# Tuning a minibinder against a putative gamma-glutamylcyclotransferase

Our starting design was a helical minibinder of 74 residues, sitting with its first two helices against a putative gamma-glutamylcyclotransferase from Onygenales. Every structure and binding outcome here was computed rather than measured.

The target: MDRDGDASSRSTVKSPITNNDDGVNNNDPQTSSAAPALSTNPTTAWSSPVLLFVYGSLMDTDIIQKVLHLASPPAPLRAATLKNYKMKMWSIYPTILPHTGSAVQGRVYPVERLEHFQRLERYETKAYTWCECEVEYDDGDVARGCRVFVWAGDPESKDLHEGSFDLERYQTYYKPFLIGQP

The starting binder: PVDSEDFIRLYERASAIDDDSDESLAKSALRMIRYFKKNGLASEESLKEFVSILIKELKKSGFDEAAEELAKLI

Backbone model:
């Protein structure tokens, strides 16, 4: 049951683990005085930004702003391609699975803080997990050591369907609910 | 048209952004129902199915007051 932490030398494997994330199942975060567990995490050394490849709703910088509680939206994100993954649809959201020879189009967001990455993990939910990847920008430059959220469930799940993500449609019908709040 | 699964997935993302208090969960569901009704994006049947599914999930997760508030909509 070791999903994080100590065995984090990335090259090792994770046997296909079990998917019990520690999300916010503990339901008492409301009383948090100023002692976030985040600051005691041994992996909090976030010495430089981590490049995150995004291919769904997080390509919208207003949504990133909302998820991370930023004072202003991020600058426009740089377009990139992730090779050897194939997109499937999980309801209105895209996900990806390894697939030699396929590619996914997306954008790159530089995550500046561990706390921001943890918010992005919560936003994607336990249906996703992350792994390391390399992406190629349109000019041929390659970004190494990137991260990407991928499907965490059964690759053969009947909940996954063929299709592609239409960002403009998402921005028209679903984004206003997600962004509109008190 | 948007079906109940789509509502559940959107609700989960919205809830992950906001705090998880019992009252906040019910308020988010009501706001979603109002948004999709106002904009003609879902049938009454899909909305009723969403509410029924969410009530069951809230009770399983121990959010009984939120589930009771939603039950008043059906």
């Amino acid at each position: 049951m070791d999903r994080d932490g100590d065995a984090s030398s990335r090259s090792t494997v994770k046997s296909p683990i079990t998917n019990n994330d520690d999300g916010v199942n503990n339901n008492d975060p409301q009383t948090s005085s100023a002692a976030p567990a985040l600051s005691t995490n041994p992996t909090t050394a976030w010495s430089s930004p981590v490049l995150l490849f995004v291919y769904g709703s997080l390509m919208d910088t207003d949504i990133i702003q909302k998820v991370l509680h930023l004072a202003s939206p991020p600058a426009p994100l740089r377009a990139a391609t992730l090779k050897n993954y194939k997109m499937k649809m999980w309801s209105i959201y895209p996900t990806i699975l390894p697939h030699t020879g396929s590619a996914v189009q997306g954008r790159v967001y530089p995550v500046e803080r561990l706390e921001h990455f943890q918010r992005l993990e919560r936003y994607e939910t336990k249906a996703y997990t992350w792994c390391e990847c390399e992406v190629e920008y349109d000019d041929g430059d390659v970004a190494r050591g990137c991260r990407v959220f991928v499907w965490a469930g059964d690759p053969e799940s009947k909940d996954l369907h063929e299709g592609s993500f239409d960002l403009e449609r998402y921005q028209t019908y679903y984004k206003p609910f997600l962004i509109g709040q008190p | 048209p948007v079906d109940s699964e789509d509502f559940i997935r959107l609700y989960e993302r919205a809830s992950a952004i906001d705090d998880d208090s019992d009252e906040s969960l019910a308020k988010s569901a009501l706001r979603m129902i109002r948004y999709f009704k106002k904009n003609g994006l879902a049938s009454e049947e899909s909305l009723k199915e969403f509410v029924s599914i969410l009530i069951k999930e809230l009770k399983k997760s121990g959010f009984d007051e939120a589930a009771e508030e939603l039950a008043k909509l059906i």

Along the binder's first helix, E5, D6 and R9 met the target stretch from W90 to Y93, R13 formed a salt bridge with target E124, and I17 lay against target K66, V67, Y123 and L178. Binder L10, A14, R31, M32 and Y35 gathered around target F177, while binder F36 and L41 rested on target Y174 and Y173, respectively.

Each step mutated the best design so far, which we'll call the baseline.

## 1. D18N and M32Y

The model said D18N with M32Y greatly weakened the interface. Binder loop position 18 had no lasting contact either way. The tyrosine at 32 kept methionine's contact with target F177 and reached P182, but binder R31 let go of F177, and binder Y35 lost its hydrogen bond to target Y173. The larger ring may have crowded its neighbours, though it was not tested alone.

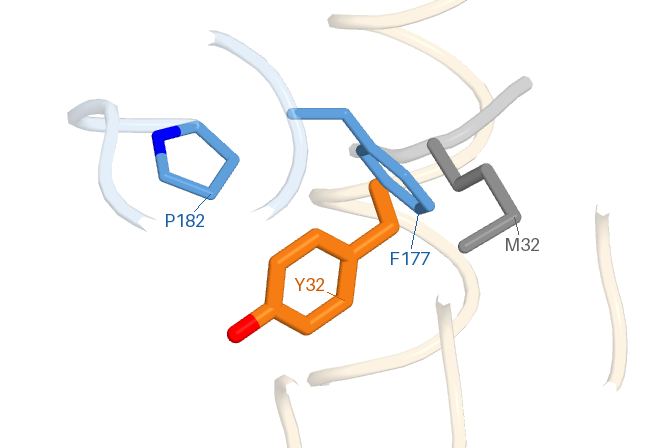
M32Y beside target F177 and P182, with the old side chain gray, the new one orange and target residues blue. Dashes in these pictures mark polar contacts in a single prediction; a bond that most other predictions lack is treated as absent in the text.

## 2. D6N and D18S

For the D6N and D18S variant, predicted affinity fell relative to the baseline. Asparagine at 6 preserved the hydrogen bond to target S91 and the packing against I92, and position 18 remained unengaged. Binder R31 lost its hydrogen bond to the backbone of target F177. Both mutations removed a negative charge, and either could have been responsible.

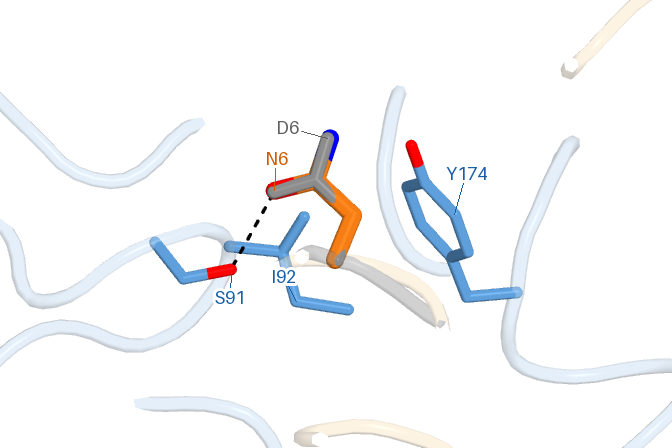
D6N with target S91, I92 and Y174.

## 3. D18N

The summary for D18N alone was a predicted setback. Neither side chain held on to the target, and binder D19 even gained a salt bridge to target R119, so the contacts did not explain it.

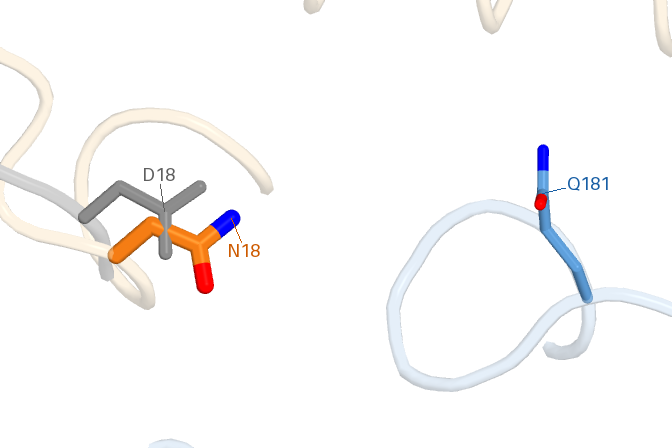
D18N with target Q181.

## 4. A16S and M32I

Now, when it came to A16S with M32I, modelled binding got worse. Alanine 16 had only grazed target R122 and Y123, whereas serine rested against R122. Position 32 still met target F177, but isoleucine branches near the backbone and perhaps fitted this helix less well than flexible methionine.

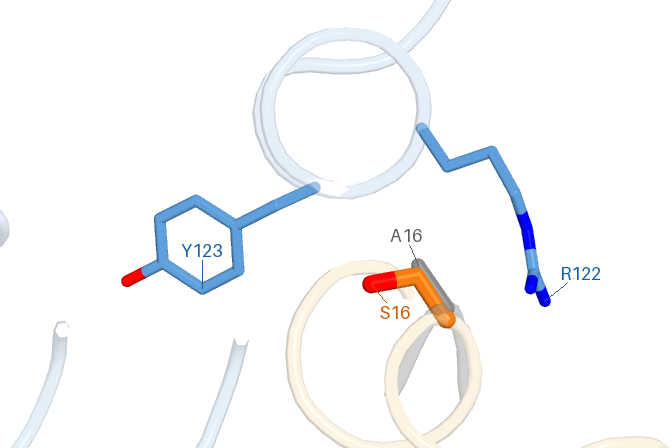
A16S with target R122 and Y123.

## 5. S28T

Per the model, S28T probably boosted affinity, and it entered the baseline. Both residues, on the second helix, only brushed target F177. Threonine's extra methyl group may have filled a little space near that ring, but the contacts showed no clear cause.

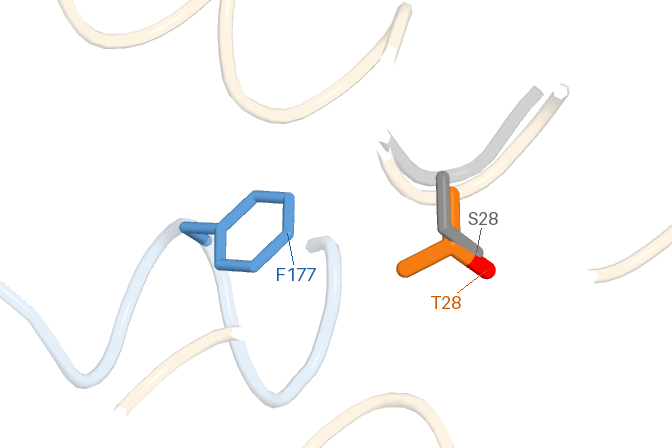
S28T with target F177.

## 6. R13K

The model said R13K left the interface about as strong, so arginine stayed. Although the binder shifted and packing against target E124 dropped away, lysine kept the salt bridge to E124, the hydrogen bond to the Y123 backbone, and the packing against Y93 and Y123. A long, positively charged side chain seemed sufficient.

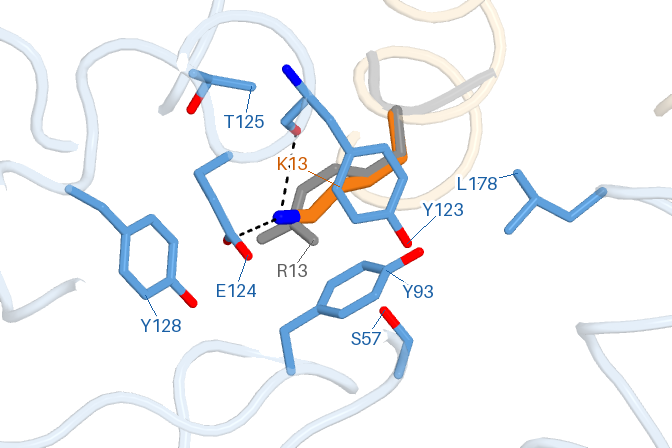
R13K among target S57, Y93, Y123, E124, T125, Y128 and L178.

## 7. R13M and I17Y

For the R13M and I17Y variant, predicted affinity fell far below the baseline. The binder could not be placed reliably, so we had no new contacts to read. Methionine could not supply arginine's salt bridge to target E124, and tyrosine may have been too bulky for isoleucine's spot by target V67. Either might account for the loss.

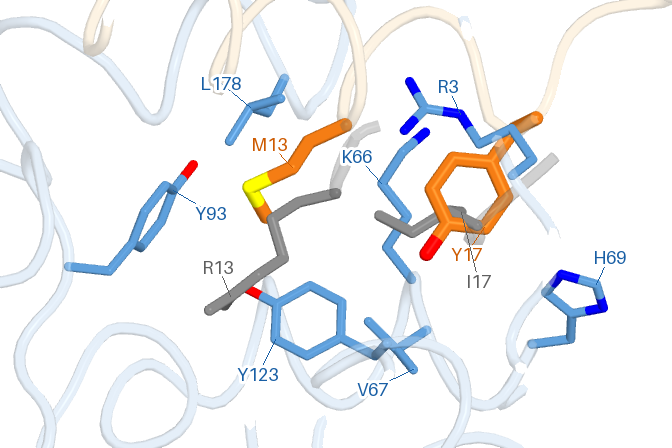
R13M and I17Y with target R3, K66, V67, H69, Y93, Y123 and L178.

## 8. L10F and R31Q

In summary, L10F with R31Q was a predicted improvement, and both were carried forward. Phenylalanine kept leucine's contacts with target Y174 and F177 and extended to L178. Glutamine still leaned on F177, without arginine's hydrogen bond to its backbone.

Elsewhere, binder R13 gained a hydrogen bond to target Y128, and the backbones of binder A16 and I17 bonded to target R122 and H69, respectively, while I17 left target Y123 and L178. An aromatic ring plausibly suited the hydrophobic patch, but neither mutation could be credited separately.

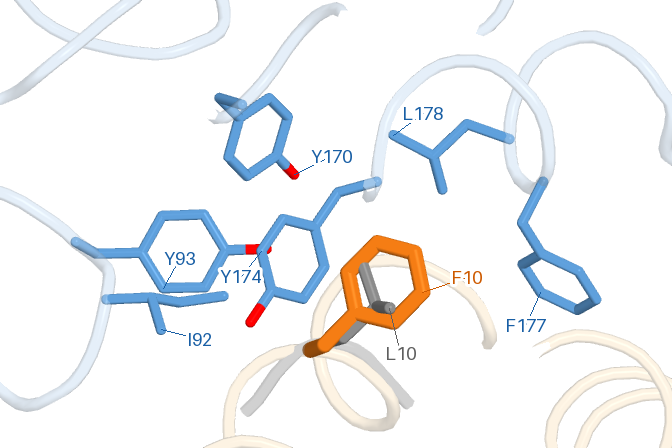
L10F among target I92, Y93, Y170, Y174, F177 and L178.

## 9. A16S and E57V

When it came to A16S with E57V, computed binding got better, and both joined the baseline. Serine, like alanine, lay against target R122 and hydrogen-bonded to it through the binder backbone. Position 57, on the third helix, made no consistent contact. The contacts left this gain unexplained, but notice that A16S had now appeared in both a losing and a winning pair.

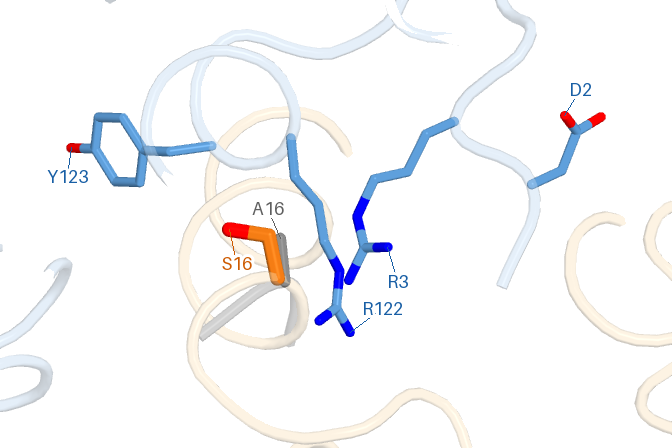
A16S with target D2, R3, R122 and Y123.

## 10. D20A

Per the model, D20A probably did not alter affinity, and it was not kept. This loop residue lost its faint touch on target R122. As the binder shifted, its D18 traded a backbone hydrogen bond to R122 for a bond to target H69, and its D19 gained a salt bridge to R122. Those exchanges may have cancelled out.

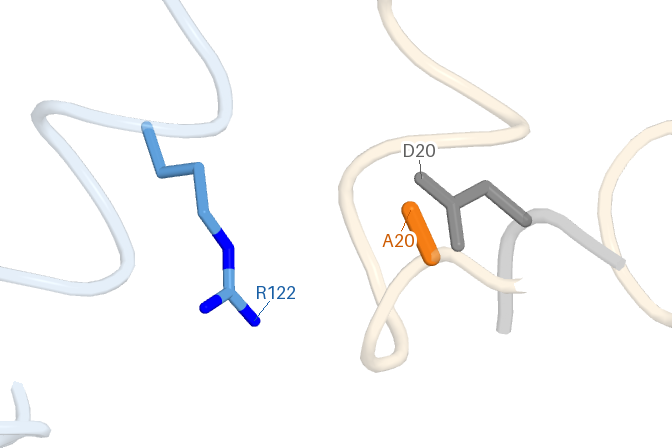
D20A with target R122.

## 11. E5R and R9V

The model said E5R with R9V weakened the interface. Arginine at 5 only skimmed target S91, where glutamate had rested. Valine at 9 still met target W90, S91 and Y93, and binder F10 picked up target I92. The charge reversal may have hurt, or short, branched valine may have served this helix poorly.

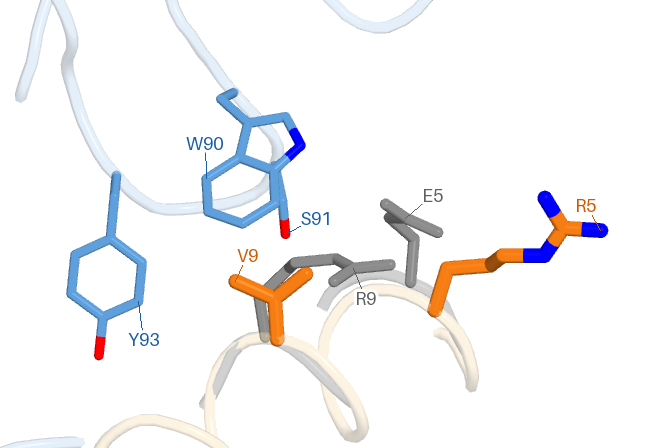
R9V and E5R with target W90, S91 and Y93.

## 12. L41Y and S61N

For the L41Y and S61N variant, expected affinity dropped relative to the baseline. Tyrosine at loop position 41 met target Y173 as leucine had, while position 61, on the third helix, lost its marginal contact with target R3. The binder moved, and its D19 gained a salt bridge to target R119. The larger ring found no new partner, but the cause of the drop remained unclear.

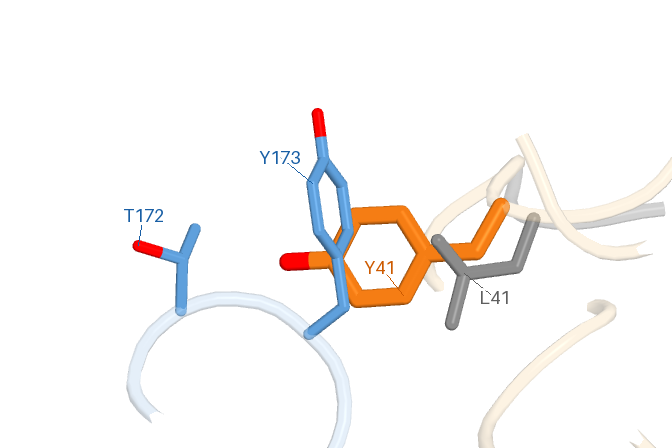
L41Y with target T172 and Y173.

## 13. I8L and E12L

The predicted verdict on I8L with E12L was a neutral change, so the baseline stood. Position 8 stayed out of steady contact, and position 12 went from grazing target W90 and T125 to grazing M1. Binder D20 also gained packing and a hydrogen bond with target M1, to no evident benefit. Both first-helix positions appeared peripheral.

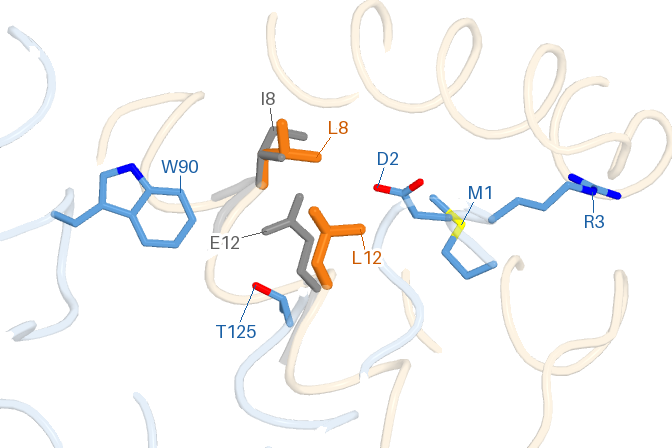
E12L and I8L with target M1, D2, R3, W90 and T125.

## 14. F10Y and M32L

Now, with F10Y and M32L, predicted binding got worse. Tyrosine kept phenylalanine's partners, added target I92 and hydrogen-bonded to the backbone of target Y174. Leucine at 32 still met target F177. Yet the binder shifted, and its F36 came away from Y174. Accommodating a polar hydroxyl may have cost more than the bond repaid, or losing methionine may have mattered.

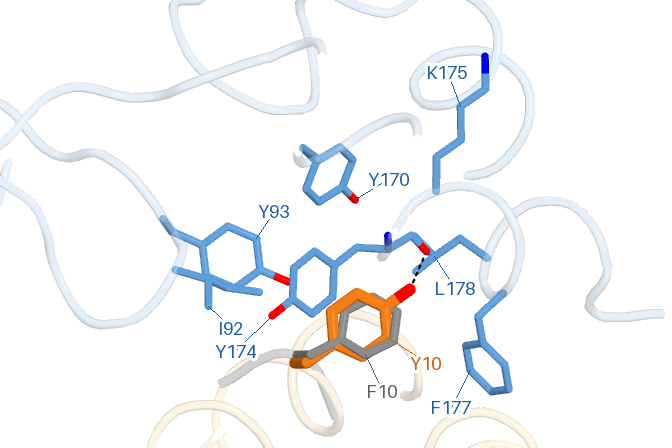
F10Y among target I92, Y93, Y170, Y174, K175, F177 and L178.

## 15. Y35L

Per the model, Y35L probably lowered affinity sharply. From the second helix, tyrosine had hydrogen-bonded to the backbone of target Y173 and covered P176 and F177. Leucine retained only F177. This single mutation suggested that hydrophobicity was not enough without the ring's reach and its hydroxyl.

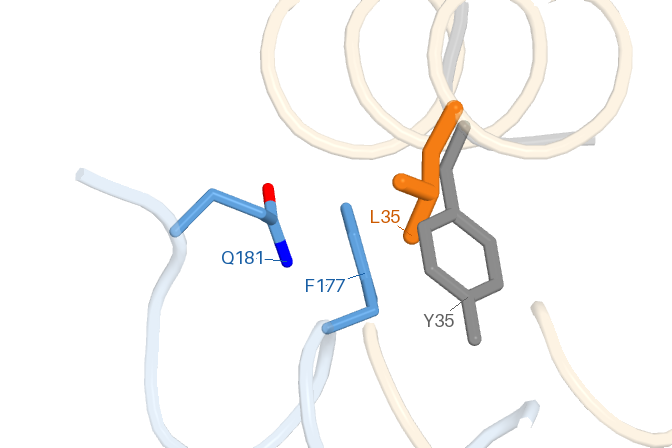
Y35L with target F177 and Q181, the old binder superimposed on the new pose.

## 16. D18K and Y35R

The model said D18K with Y35R severely weakened the interface. Arginine at 35, like leucine, kept only target F177, and position 18 lost its backbone hydrogen bond to target R122. In the shifted complex, binder S16 also left R122 and binder A14 left F177, although binder I17 regained target Y123. Losing tyrosine likely contributed, and lysine may have been unwelcome near a target arginine.

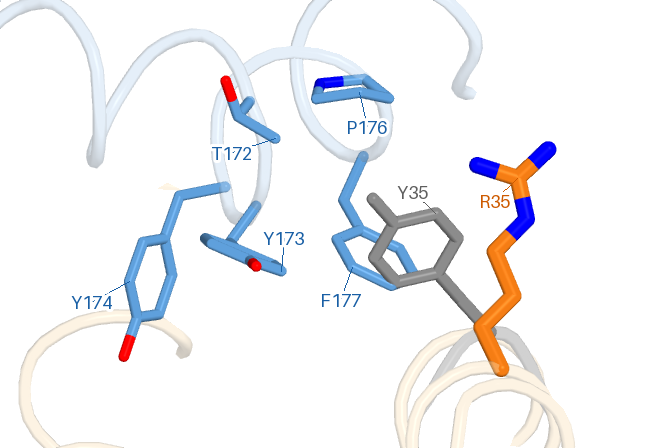
Y35R with target T172, Y173, Y174, P176 and F177.

## What this target wanted

The best design came from step 9. It carried L10F, A16S, S28T, R31Q and E57V, and was predicted to bind far better than the start, with a confidently modelled interface.

The final binder: PVDSEDFIRFYERASSIDDDSDESLAKTALQMIRYFKKNGLASEESLKEFVSILIKVLKKSGFDEAAEELAKLI

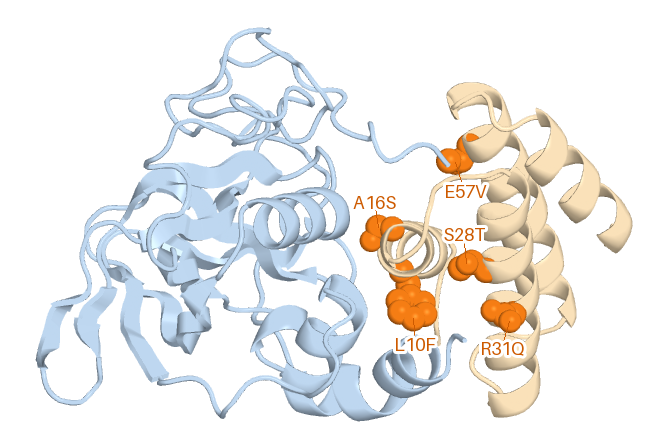
The whole final complex, with the target pale blue, the binder pale orange and side chains that differ from the start as orange spheres.

So what did the predictions favor? First, they favored close packing around target Y173, Y174, F177 and L178. Tyrosine at binder position 35 had the clearest support, and threonine at 28 helped on its own, resting on F177 in the final model. Binder F10 and Q31 were supported as a pair, with A14, M32, F36 and L41 completing a largely hydrophobic surface.

Second, they favored a long, positive side chain at binder position 13 facing target E124, and aspartate at binder position 18. Nearby, the binder backbone from 16 to 18 bonded to target R122 and H69, while binder E5, D6 and R9 held the region around target S91.

The predictions argued against replacing binder Y35 or D18. More tentatively, since these mutations came in pairs, they discouraged replacing M32, combining an uncharged residue at 13 with a bulky one at 17, and changing E5 and R9 together.